User: What is the target, and where does the binder sit on it?

Target sequence: MPKINQEKEKVVRNILKLIGENPYRAGLKDTPKRVVQMWKEIFRGYDPKLKPKLRTFLNGENGVAYNQMIVDSGYFFSYCEHHMVPFFGQYYFSYIPDKKIIGLSKIARVIDYYSARLQIQERLVKDAVDELEKALKPKGIGLWTSHYETALNNLLKLRLTCFSFEKFSS

Starting 70-residue minibinder: MSKQERMAKSFAEGMKEWALFLSKHGYIKLKQDILDLIDQALENIDKGNLEEAMKQNDEAFEKLWGLMKQ

Predicted complex (target, then binder):
Amino acid sequence: MPKINQEKEKVVRNILKLIGENPYRAGLKDTPKRVVQMWKEIFRGYDPKLKPKLRTFLNGENGVAYNQMIVDSGYFFSYCEHHMVPFFGQYYFSYIPDKKIIGLSKIARVIDYYSARLQIQERLVKDAVDELEKALKPKGIGLWTSHYETALNNLLKLRLTCFSFEKFSS
Amino acid sequence: MSKQERMAKSFAEGMKEWALFLSKHGYIKLKQDILDLIDQALENIDKGNLEEAMKQNDEAFEKLWGLMKQ
């Protein structure tokens, strides 16, 4: 949609003017187009059509599973809602299946979807856990994150942070 | 207390609840060193020693995560 993209590009040009730049200088003339495209990609978590489909499978096909706890870890990349700057780190996920299990790639996709938003770490964790809990209805579920905070004049500040978990008594 | 202290406390308390739940139901064999680290982190938060508490939370979590992957 060229007309809609032109309006979005105008918004970016106005931001460039606001911060004191000339959006028409050679180095910036294509920046609005690139930024609009970038925003479509990095903020895909606001598009409900892109929400991962959480296909589940039956647990216990093997009868008894003594180590039924399922774990996964990886990286997340998100954007701080306070200043619209990146924040990123590692996630650590676990659940105790009841009747349903899910492919590990789907866990990463859920975390990616909720990370691709303006977020705070607490909401990111809660959003992802709530989605996965709803799909899996597990006996227990936990998601932990750590992140590297980017500061303007500092290199890296490791910050331990939030978890969300739910457990259900039998 | 500060936001960082509240988050560190919530992390330690949640980690303890999860570890005890997993141990009670036989998913891990929880060792006392993990519980000691968590309790020490909580004590250090109460004393205002946030940096040490966060270090203890990290160590406890690494140990707990190692057990969970077995």

Reply: The target is GTP cyclohydrolase I from a Patescibacteria bacterium. The site consists mostly of strands bearing hydrophobic side chains, including Y92, I96, W144, F163 and F165, with charged residues nearby. The binder meets it mainly through helices 1 and 3. All structures and binding effects discussed here come from computation, and none is an experimental measurement.

User: The starting design is the first reference. What does E17D+L22F+I28T do?

Reply: Predicted binding is reduced. In the reference, helix 1 sets E17 against target F165 and L22 against target M69 and I96, while the binder's loop residue I28 grazes M69. The variant has no reliable placement, so its contacts are unknown. Shortening residue 17 or enlarging residue 22 could spoil the fit.

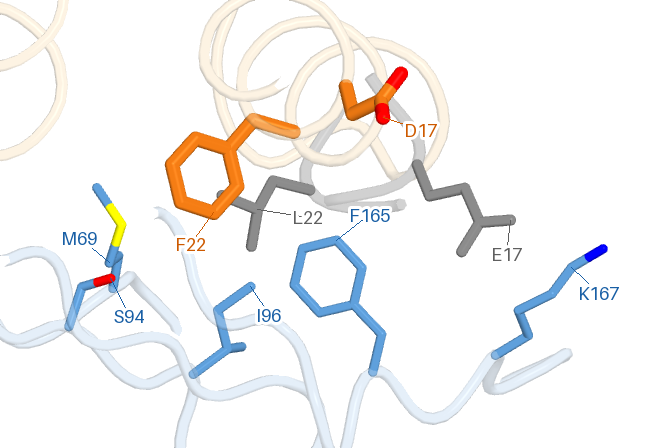
L22F and E17D near target M69, I96 and F165, with old side chains gray, new ones orange and target residues blue. The close-ups each come from a single predicted structure, whose polar contacts are dashed; the text goes by what most predictions agree on, which may be fewer bonds.

User: What about F11M+N57L+W65I?

Reply: Predicted binding is greatly reduced, and no dependable pose emerges. Binder F11 normally lies against target W144, T161 and F163, and binder W65, on helix 3, covers target V71, D72 and Y92. Binder N57 has no lasting contact. Losing both broad aromatic faces is a plausible cause.

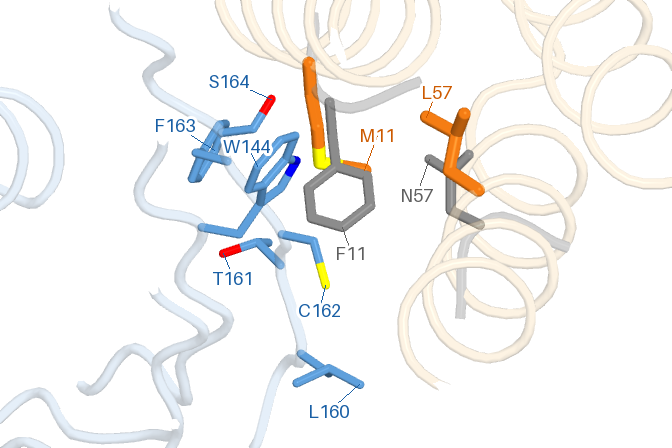
F11M and N57L with target W144, T161 and F163.

User: And D33E alone?

Reply: It leaves predicted binding essentially unchanged. This helix 2 position keeps its charge and has no persistent target contact in either form. Elsewhere, binder M7 meets target L160 and binder D58 forms a salt bridge with target R159, without evident benefit.

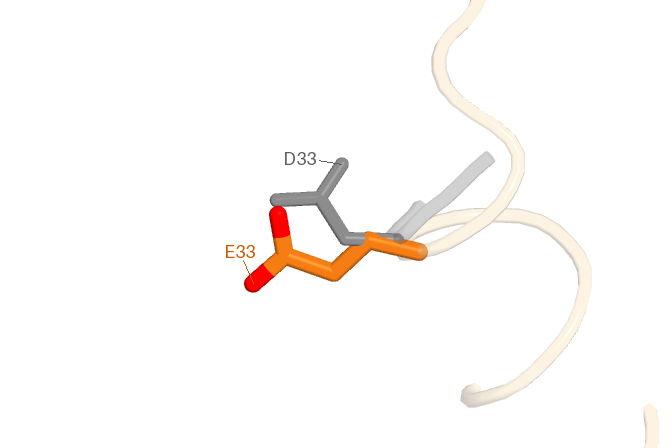
D33E, with no target residue close enough to draw.

User: How does M54Q fare?

Reply: Predicted binding stays about level. Binder M54, on helix 3, only brushes target R159, and the more polar glutamine makes no lasting contact, so there seems little to lose. Binder F21 picks up target F165, but the reference stands.

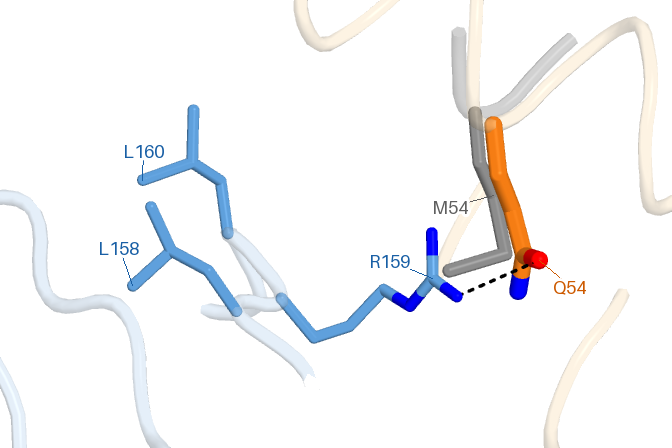
M54Q beside target L158, R159 and L160.

User: What follows from M7F+Y27W+F61Y?

Reply: There is a large reduction in predicted binding. In the reference, binder M7 skims target E122 and T161, the binder's loop residue Y27 rests on target I96, and binder F61 meets target Y92 and W144. The variant cannot be placed with confidence. Each substitution adds bulk, so crowding is possible.

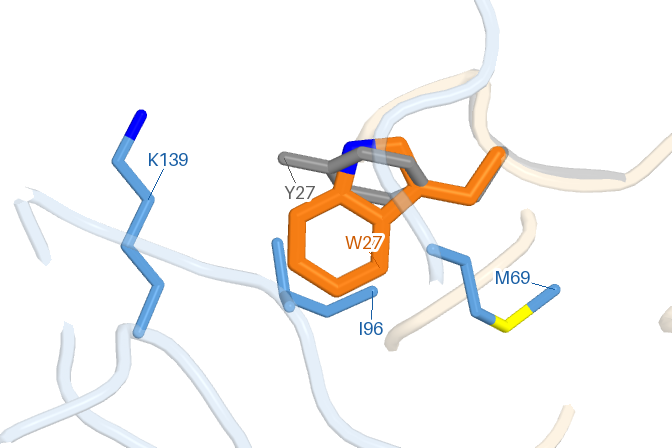
Y27W laid onto the earlier design's pose, near target M69, I96 and K139.

User: What does Q4H+G14Q+W18F give?

Reply: Predicted binding is roughly unchanged, so the reference stays. On helix 1, H4 newly reaches target L160, and Q14 leans on target F163, which glycine only grazed. Binder F18 keeps target W144 and F165 but loses G140, I141 and the hydrogen bond to S94, having no ring NH to donate. Gains and losses may cancel.

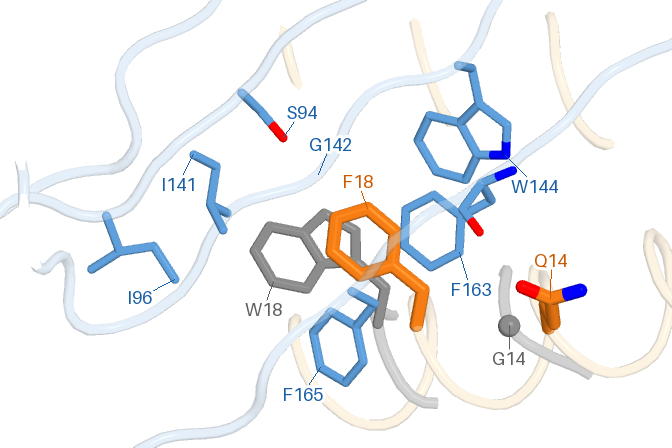
W18F and G14Q with target S94, W144, F163 and F165.

User: How about F21W+Q56N+F61A?

Reply: Predicted binding is greatly improved, and this becomes the reference. Binder W21 keeps target I96 and trades K167 for F168. Binder A61 gives up target Y92 but retains W144, while residue 56 stays out of contact. Binder W65 now reaches target W144, as binder W18 shifts from W144 to G142. A smaller residue 61 may let the tryptophans settle better, though this round cannot apportion the credit.

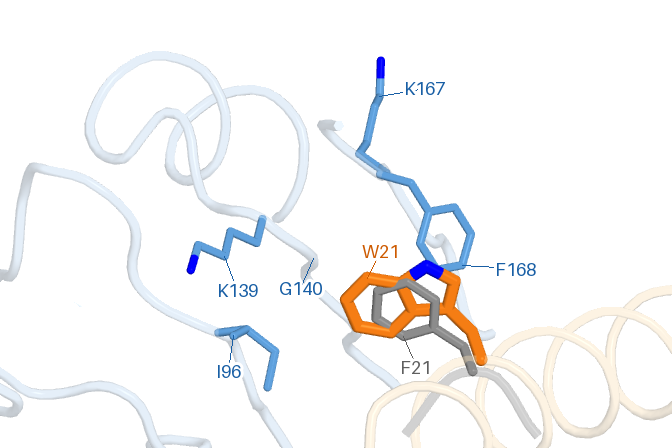
F21W near target I96, K167 and F168.

User: From there, what does W21Y+A61M+M68N do?

Reply: Predicted binding is sharply reduced, with no trustworthy pose. The substitutions shrink the binder ring that meets target I96 and F168, add bulk beside target W144, and put a polar amide where binder M68 touches target M69 and W144. Any of these could disrupt hydrophobic packing.

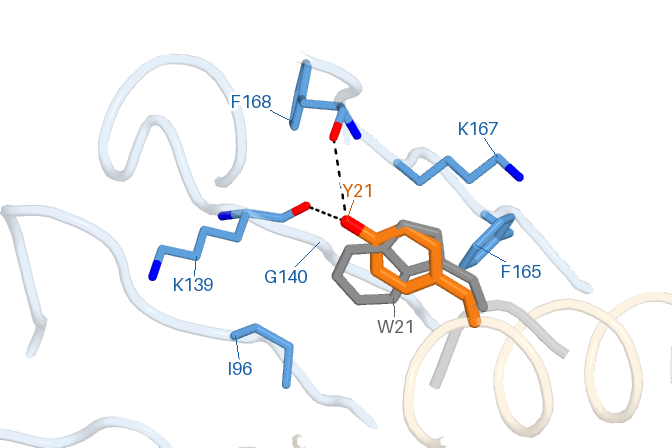
W21Y with target I96, F165 and F168.

User: And M7S+W21E+D58N?

Reply: This variant's predicted binding is heavily reduced, and its placement is uncertain. In the reference, binder M7 touches target E122, W21 covers target I96 and F168, and D58 pairs with target R159. Glutamate should suit that greasy patch poorly, and asparagine cannot form the salt bridge, but their effects are not separated.

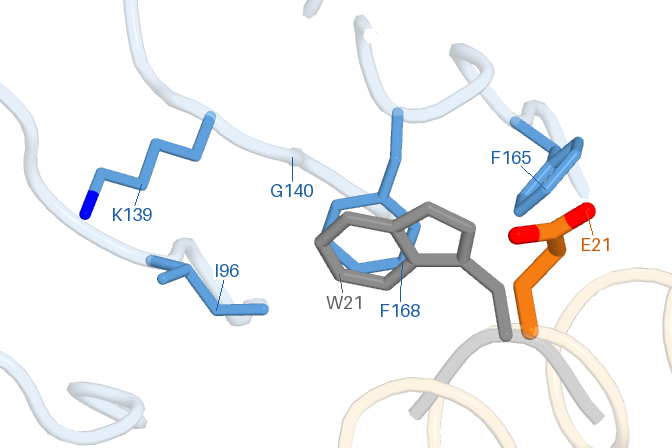
W21E near target I96, F165 and F168.

User: What happens with W18F+M54Q+A61F?

Reply: Predicted binding is much reduced. Binder F18 exchanges the hydrogen bond to target S94 and contact with G140 through G142 for W144, F163 and F165. Binder F61 regains target Y92, while binder W65 loses target W144. Binder Q54 hydrogen-bonds to the backbone of target R159, which does not rescue the design. The phenylalanines may be undoing the tryptophans' arrangement.

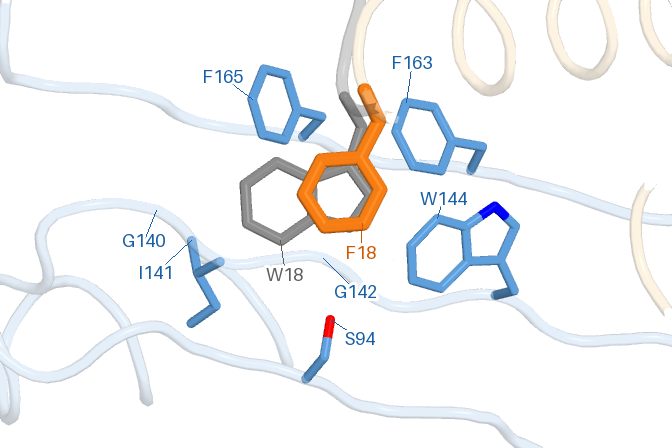
W18F with target S94, G140, G142 and W144.

User: What is the result of Q4H+S23D+D33E?

Reply: Predicted binding is improved, and all three substitutions enter the reference. None makes a lasting target contact here, and binder residue 4 even loses its light touch on target L158. A salt bridge appears between binder E17 and target K167, but it also appears in the previous round, so the contacts do not really explain the gain.

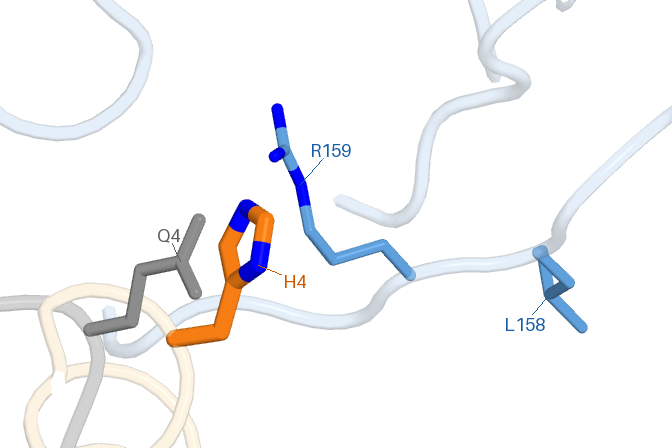
Q4H near target L158 and R159.

User: How does S10E+W18F+A61F compare?

Reply: It brings a steep reduction in predicted binding. Binder residue 10, previously out of contact, now puts a negative charge near target E122. Binder F18 loses the hydrogen bond to target S94 and touches only W144. Binder F61 adds target Y92, and binder W65 again loses target W144, along with S73. Since W18F is tolerated in an earlier combination, the recurring loss may reflect A61F or the two together.

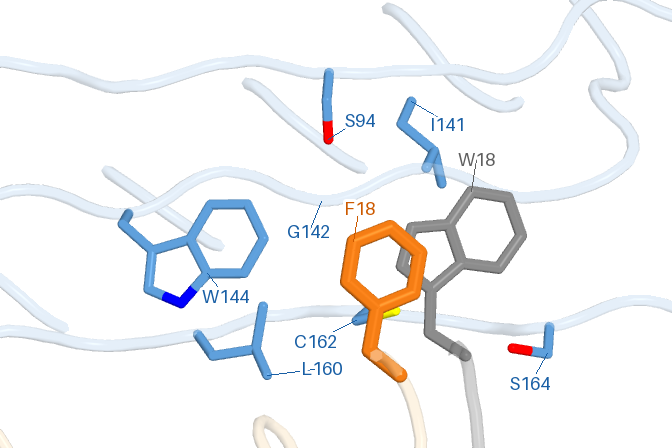
W18F with target S94, I141, G142 and W144.

User: What about H4Y+W21D+D58Y?

Reply: Predicted binding is strongly reduced. Binder Y4 hydrogen-bonds to target E149 and touches L160, and binder Y58 hydrogen-bonds to target R159, both from positions with no lasting contact in this reference. Binder D21, however, loses target I96, G140 and K167 and touches only F168. The new bonds apparently cannot make up for the missing ring.

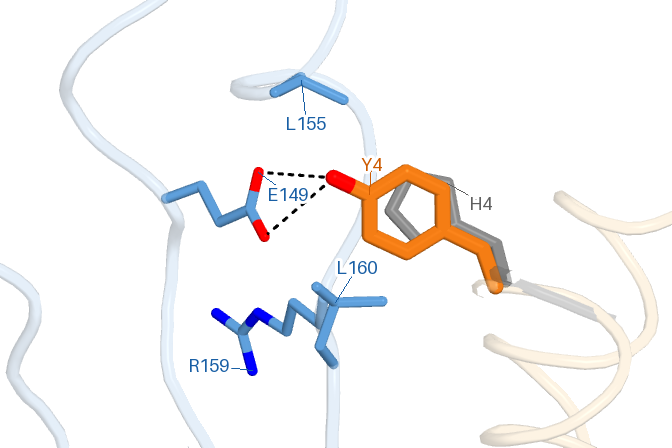
H4Y near target E149 and L160.

User: And Y27L+N57Y+D58N?

Reply: Here predicted binding is reduced by a wide margin, and no convincing pose is found. Of these binder residues, only Y27 has a consistent partner in the reference, target I96. Leucine may cover it less well, or the helix 3 substitutions may disturb the binder itself.

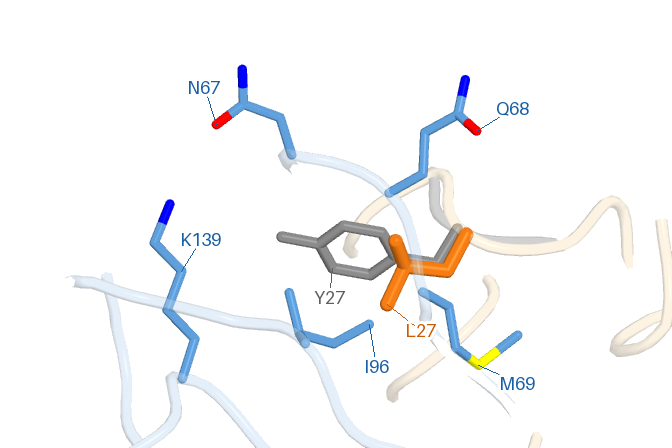
Y27L laid onto the earlier design's pose, near target M69, I96 and K139.

User: What does G14N do alone?

Reply: Predicted binding is improved, making this the reference. In helix 1, glycine only grazes target F165. Asparagine lies against target F163 and F165 and hydrogen-bonds to the backbone of F163. The gain belongs to this substitution, probably because a short amide both fills a gap and reaches the strand's backbone. The earlier Q14 variant touches F163 without that bond.

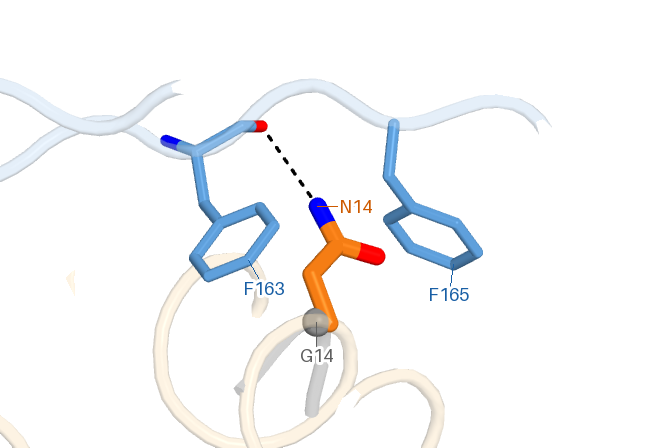
G14N beside target F163 and F165.

User: How does M15E+E17Q+L64F turn out?

Reply: Predicted binding is greatly reduced. Binder M15 sits against target F163, whereas E15 only skims F163 and the like-charged E166. Binder Q17 loses target F165 and the salt bridge to K167, merely brushing F168. Binder F64 newly reaches target W144, but binder N14 loses target F165 and binder W21 loses target K167. A loosened helix 1 is a likely explanation.

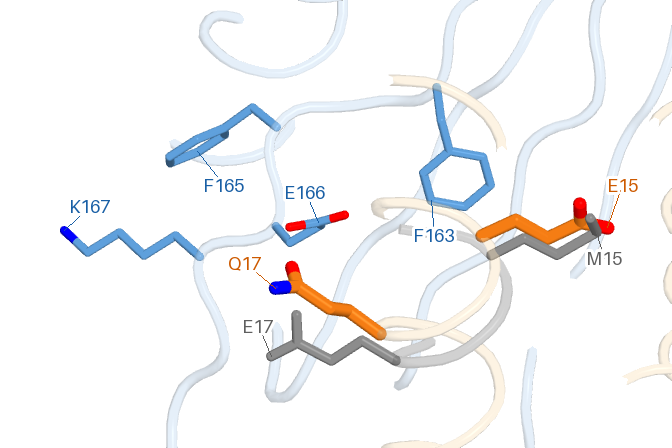
E17Q and M15E with target F163, F165, E166 and K167.

User: Which design is best overall?

Reply: It is the reference carrying Q4H+G14N+F21W+S23D+D33E+Q56N+F61A. Its predicted binding is greatly improved over the start, and its interface is modelled with confidence.

Final sequence: MSKHERMAKSFAENMKEWALWLDKHGYIKLKQEILDLIDQALENIDKGNLEEAMKNNDEAAEKLWGLMKQ

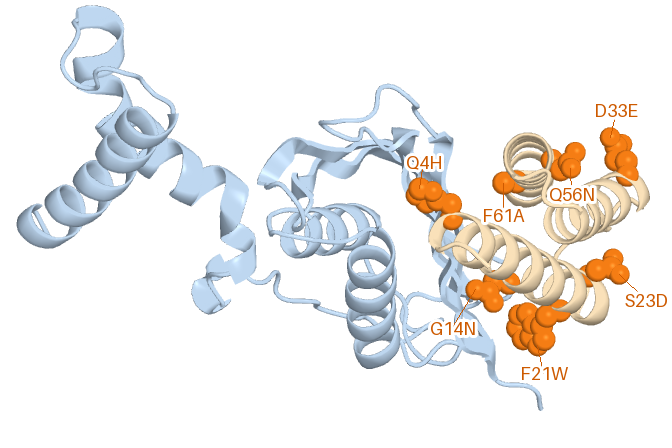
The final complex, with the target pale blue, the binder pale orange and side chains that differ from the start as orange spheres.

User: What does this target want from a binder?

Reply: The predictions favor broad aromatic coverage of its strands. Binder F11 covers target W144 and T161 through F163, W18 lies over G140 through G142 and hydrogen-bonds to S94, W21 meets I96 and K167, and W65 spans V71, Y92 and W144. Binder M15, L22, Y27 and M68 extend the hydrophobic surface, and a small residue at 61 appears to leave room for W65.

Among polar contacts, the best supported is binder N14 bonding to the backbone of target F163. Acidic binder residues 17 and 58 pair with target K167 and R159, and binder H4 bonds to target E149, although the contacts at 4 and 58 come and go between models.

The predictions disfavor combinations that put an acid at binder position 15 or 21, bring negative charge near target E122, restore bulk at binder position 61, or remove the rings at 11 and 65. Because those substitutions come in groups, each individual warning is an inference.